The target is an SMI1/KNR4 family protein from Micromonosporaceae.

Target sequence: MDDLTRADLENVLPREGFAPDSYRLHGGIGANECYVLDLGPAGLEVYYSERGMKGSLRVFRTEGEACTYFLELLRRDLTTRRQQ

Starting nanobody, numbered sequentially along its chain: EVQLVESGGGLVQPGGSLRLSCAASGFSISNRQMSWVRQAPGKGLEWIGRIKTSSRTFYNPSLKSLVTISRDNSKNTLYLQMNSLRAEDTATYYCARRRFDPNGPISEDGMENFYWGQGTTVTVSS

Computed backbone of the complex, before any changes:
Amino acid sequence: MDDLTRADLENVLPREGFAPDSYRLHGGIGANECYVLDLGPAGLEVYYSERGMKGSLRVFRTEGEACTYFLELLRRDLTTRRQQ
Amino acid sequence: EVQLVESGGGLVQPGGSLRLSCAASGFSISNRQMSWVRQAPGKGLEWIGRIKTSSRTFYNPSLKSLVTISRDNSKNTLYLQMNSLRAEDTATYYCARRRFDPNGPISEDGMENFYWGQGTTVTVSS
């Protein structure tokens, strides 16, 4: 059970070629048009931020579950990657 | 109802230029990040670039010098300018917008998370 952390993702996401403007790992203040991982009142929140709203919000009780889901989410979205 | 309609495709000679349009309805393009994507015959989808609501643009590095994305908010229309076209640019070109649903799931099939147009075909041939 070597769970991913947000610190791990700080290194993993650039290394896998994700565009920096496509994600936020430390809260959604000022976020727009990107995926957000944030600590919320009920746990770790993962959502897409647009126009000040949370889209497809999911809440996880552990950081590892949230980070694993977040990484897979970015991997499945063509618009989050830098090509070359 | 969200609709995207691409146009401006056709036959063009190598070295030529072409501007594609994407007419949007059911939403304002000023409020959404928009993307251009293409698919060559028998190939997978290739991301071309996107334009954010700030008007900042991001491009596939391999295409950056050849394409320009712009929009006209008063016409609710997105544009893709392509220059120095080559045979490998033969493809169907799509504009796309992310679906946004506060309570909806995010599909494991990434394509289902976007609204797509029907595409416009560009053929680069001498």

All structures and binding outcomes here are computed predictions, not laboratory measurements.

Should we worry that F58N with G110D might wreck the starting design's binding?

Prediction: No, they should enhance it, and this variant becomes the parent for further replacements. In CDR2, F58 rests against target D21, whereas the polar N58 hydrogen-bonds to the backbone of target R81 and Q83 and touches R82. Binder R56 gains a salt bridge to D21. In CDR3, D110 settles against target R76, though near the like-charged D77. Neither replacement can be credited alone.

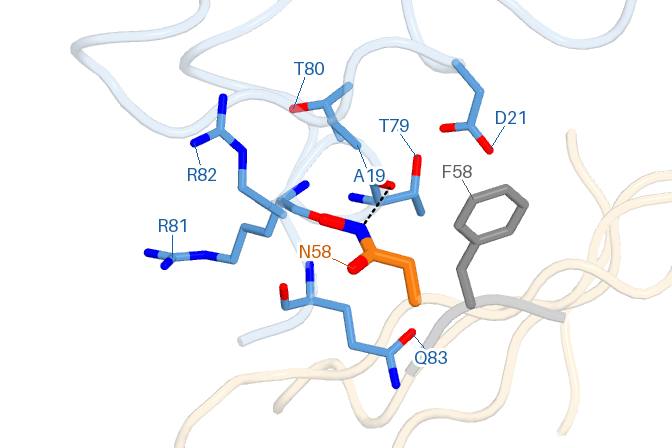
F58N, with the old side chain gray, the new one orange, and target residues including D21, R81, R82 and Q83 blue. In every panel, a dashed line is a polar contact in that particular model; the text goes by what most predictions agree on, which may be fewer bonds.

Compared with the parent, does R56T with N58A improve binding?

Prediction: No, modelled binding is on a par, and the parent stays. These shorter CDR2 side chains give up the salt bridge to target D21 and the contacts with R81 through Q83. New contacts from binder N31 and Q33 may compensate.

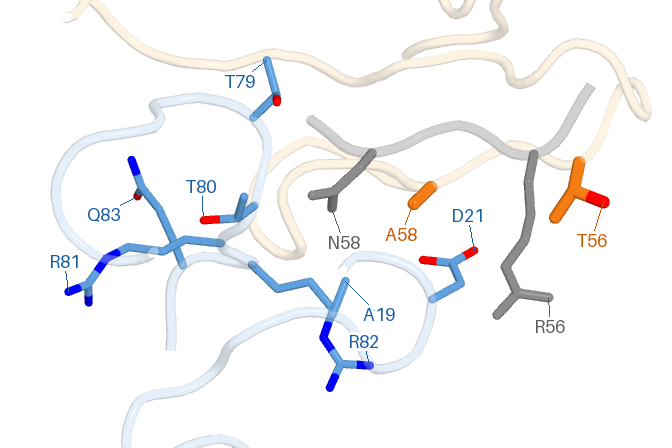
R56T and N58A near target D21, R81 and Q83.

Would R50Q with F100I be preferred over the parent?

Prediction: No, the parent is expected to bind better. In CDR2, Q50 still holds target T79 but loses arginine's salt bridge to D21 and hydrogen bond to S22. In CDR3, the smaller I100 gains target Y48 but no longer covers M53 and K54. Either loss could be responsible.

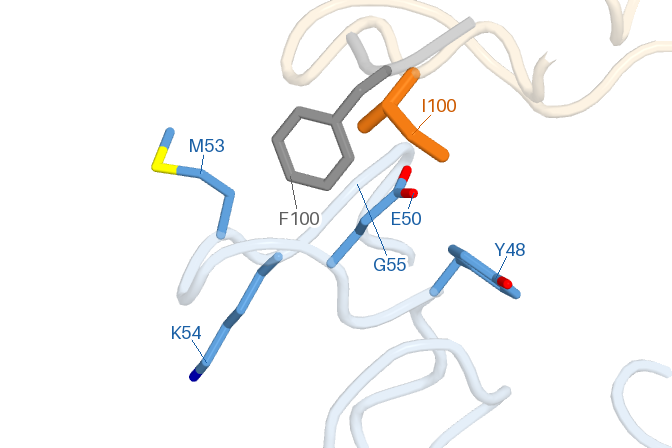
F100I beside target Y48, E50, M53, K54 and G55.

What happens when the binder carries R32K and P102A?

Prediction: Computed binding deteriorates sharply, and the binder cannot be placed reliably. In the parent, CDR1's R32 pairs with target E50 and leans on R51, while CDR3's P102 shares a backbone hydrogen bond with target S56. Since lysine keeps the charge, lost proline rigidity is a plausible but unproven cause.

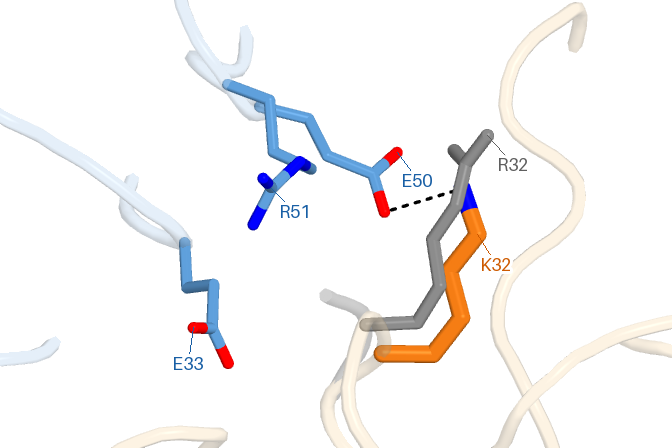
R32K near target E33, E50 and R51.

Does R98S with D110P hold the target more firmly than the parent does?

Prediction: No, the expected hold is far weaker, with no dependable bound structure. The parent's R98, in CDR3, forms a salt bridge with target D77, hydrogen-bonds to Y35 and T79, and lies against Y48. Serine lacks that reach and charge, and P110 may also distort the loop.

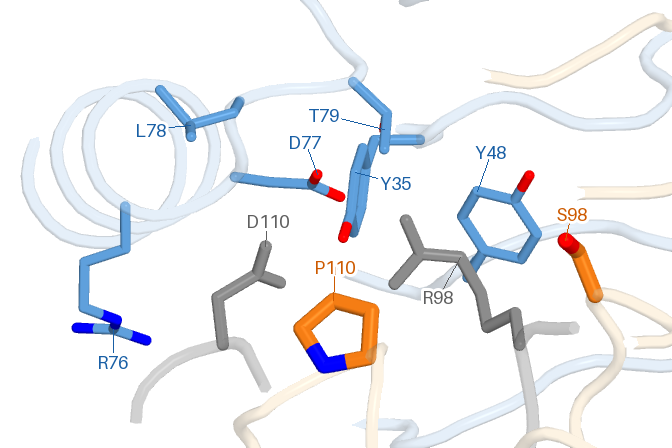
R98S and D110P with target Y35, Y48, R76 and D77.

Is there reason to fear that T53N with R98F spoils binding?

Prediction: Yes, binding is predicted to worsen greatly, leaving the binder's placement uncertain. Phenylalanine offers bulk but cannot reproduce R98's polar bonds. In CDR2, N53 may also disturb the hydrogen bonds that threonine makes to target E33.

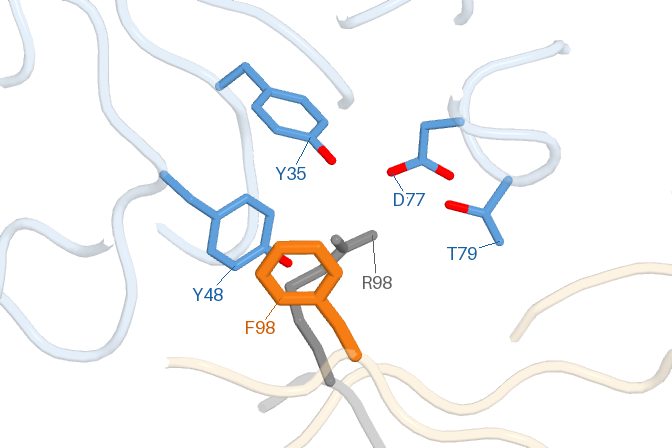
R98F among target Y35, Y48, D77 and T79.

Does T53S improve on the parent's binding?

Prediction: Yes, modelled binding improves, making this the new parent. Serine keeps the hydrogen bonds to target E33 while shedding a methyl group and its packing there. Binder N31, R32 and P102 gain contacts with target R51, E50 and L57 respectively, although binder K52 loses its salt bridge to D21. The smaller residue may let the loops settle better.

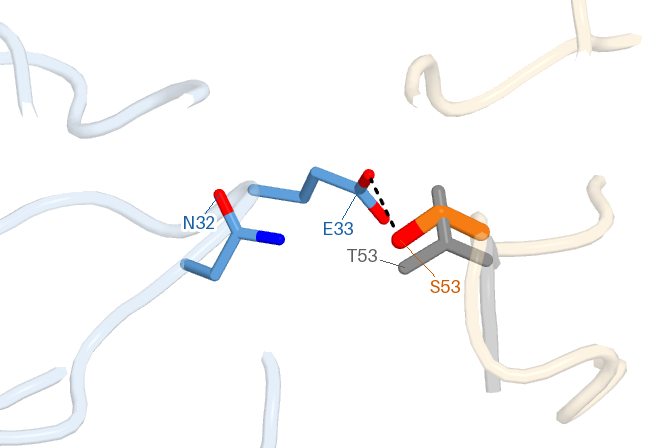
T53S beside target N32 and E33.

Would F100E with P102L be the better choice for engaging the target?

Prediction: No, predicted binding favors the parent. E100 trades the ring's broad contact with the target's strands for a negative charge near target E50, which probably repels it. L102 loses proline's backbone hydrogen bonds to target S56 and L57.

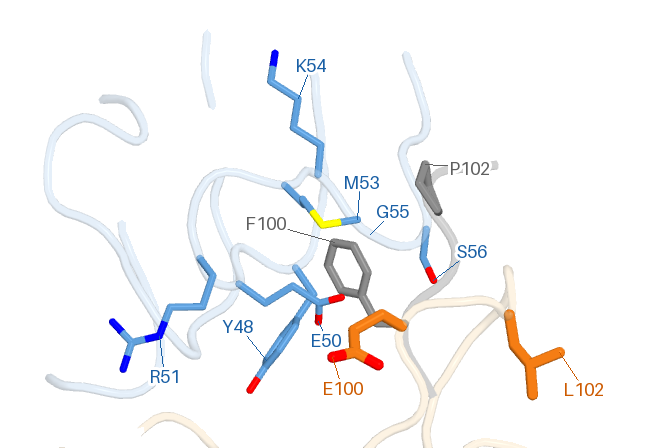
F100E and P102L near target Y48, E50 and S56.

How does binding respond to Q33L?

Prediction: It probably stays level, so the parent remains. In CDR1, leucine loses glutamine's hydrogen bond to target T79 but still nestles against E33, suggesting that this position can do without a polar side chain.

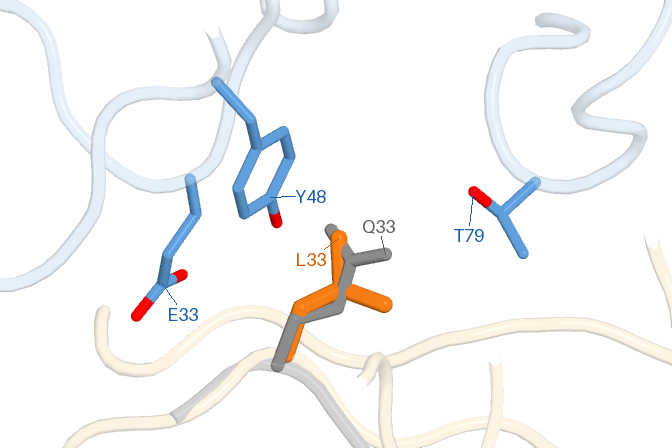
Q33L with target E33, Y48 and T79.

Is the target bound more firmly with K52S and P102R?

Prediction: No, the computed hold is much weaker. In CDR2, serine loses the long lysine's hydrogen bonds to the backbone of target D21 and E33. In CDR3, positions 101 and 102 lose their backbone pairing with target S56 and L57. Weakening both loops together may explain the large drop.

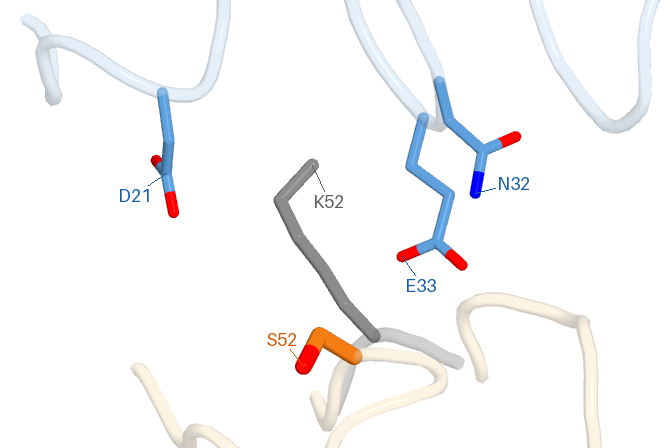
K52S near target D21, N32 and E33.

Should we worry that Q33M with D101Y might undermine binding?

Prediction: No, they should strengthen it, and both join the parent. The flexible M33 fits against target E33 and T79, losing the hydrogen bond to T79 but bonding to E33 through its backbone. In CDR3, Y101 keeps the backbone bond to target S56 while removing a negative charge. Their separate contributions are unknown.

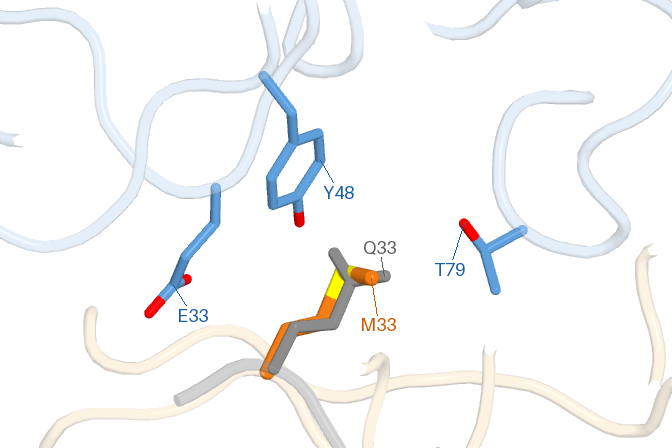
Q33M beside target E33, Y48 and T79.

Measured against the parent's prediction, does I106F improve binding?

Prediction: No, computed binding is comparable, and isoleucine stays. The ring preserves this CDR3 position's contacts with target S56 and L73 and also reaches Y35 and Y48. The extra contact brings no evident benefit.

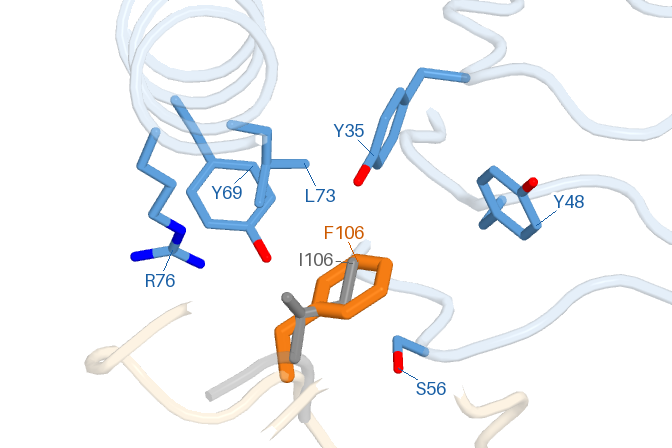
I106F among target Y35, Y48, S56 and L73.

Would R98I be preferred over the parent?

Prediction: No, the parent is expected to bind far better. Isoleucine loses the contacts with target Y35, Y48 and D77, only grazing E50 as the binder shifts position. This lone replacement shows that R98 matters, probably for its charge, reach and hydrogen bonding.

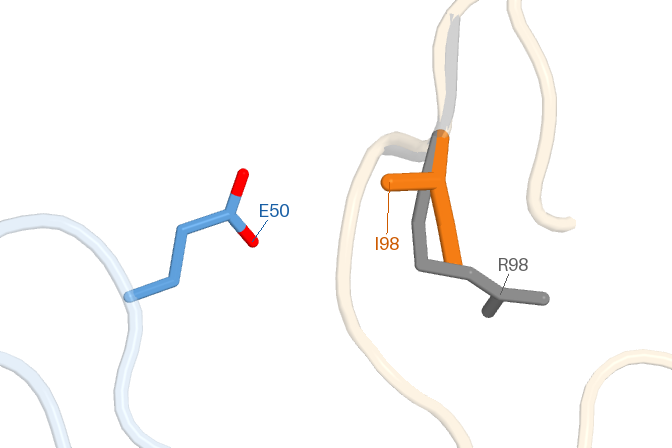
R98I near target E50, with the parent overlaid on the variant's pose.

What becomes of binding with R32Y and R56T?

Prediction: It probably holds steady, and neither replacement is kept. Y32 exchanges the salt bridge to target E50 for packing, and a like-charge encounter with target R51 for a hydrogen bond, perhaps an even trade. T56 again gives up the salt bridge to target D21.

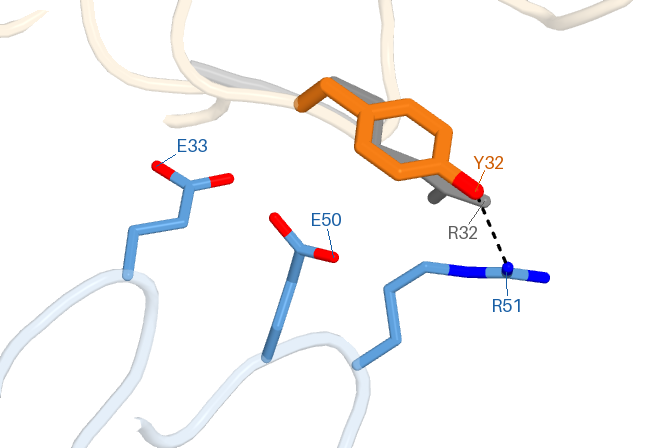
R32Y beside target E33, E50 and R51.

Do R56N and I106L tighten the hold on the target?

Prediction: No, the modelled hold is about as firm, so the parent stands. Leucine reproduces isoleucine's contacts with target S56 and L73. N56 scarcely reaches target D21, further suggesting that R56's salt bridge is dispensable.

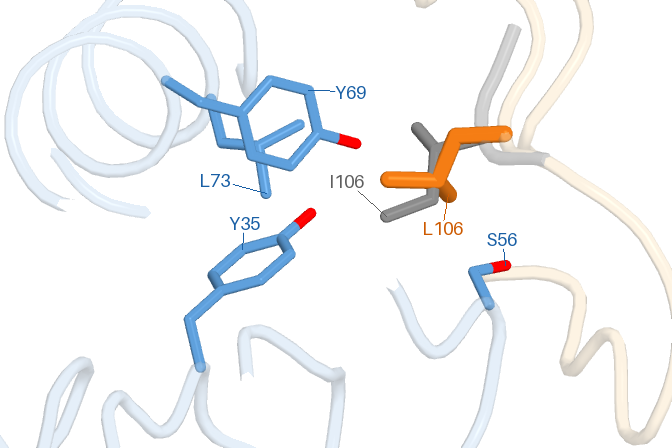
I106L near target S56 and L73.

Is there cause for concern about binding with S35Y and S53Y?

Prediction: Yes, binding is predicted to fall steeply, and no trustworthy complex emerges. In the parent, CDR1's S35 just brushes target T79, while S53 hydrogen-bonds to target N32 and E33. A bulky tyrosine at either position may crowd the interface.

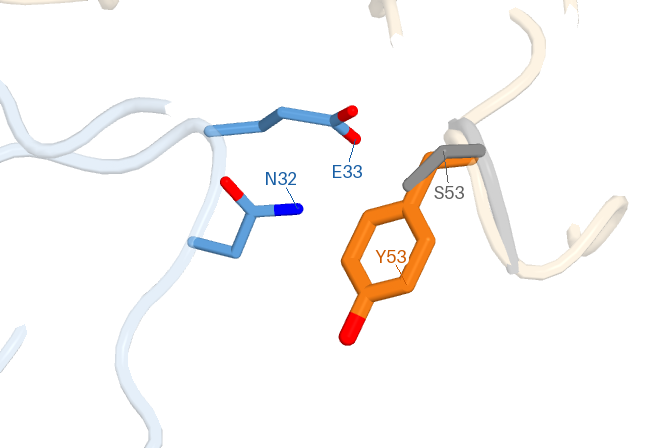
S53Y near target N32 and E33, with the variant overlaid on the parent's pose.

The best design carries Q33M, T53S, F58N, D101Y and G110D, and is predicted to bind far better than the starting nanobody.

Final sequence: EVQLVESGGGLVQPGGSLRLSCAASGFSISNRMMSWVRQAPGKGLEWIGRIKSSSRTNYNPSLKSLVTISRDNSKNTLYLQMNSLRAEDTATYYCARRRFYPNGPISEDDMENFYWGQGTTVTVSS

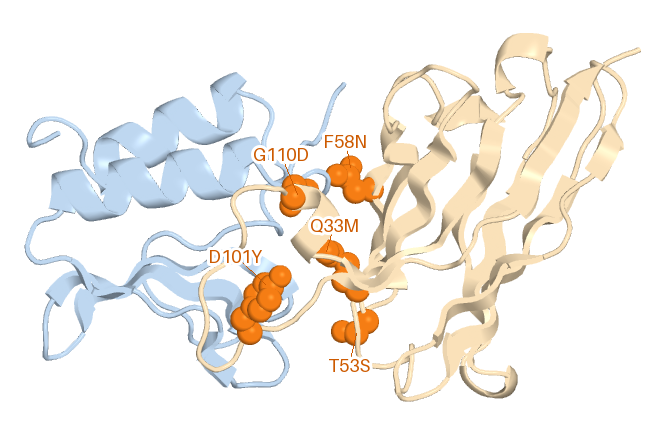
The final complex, with the target pale blue, the binder pale orange, and side chains that differ from the start as orange spheres.

The predictions favor a binder with long, positive side chains at the target's acidic sites: most clearly R98 at target D77, and probably R50 and K52 around target D21. They also favor an aromatic F100 across the target's strands and a proline at 102, although positions 50, 52, 100 and 102 are tested only in paired replacements. Near target E33, a small hydrogen-bonding serine suits binder position 53. Binder M33 with Y101, and N58 with D110, are favored as pairs.

Binder position 106 accepts isoleucine, leucine or phenylalanine against target L73, and position 56 appears not to need its charge. The predictions argue against replacing R98 and, less conclusively, against shortening R50 or K52, removing P102, placing an acid at 100, or putting large rings at binder positions 35 and 53.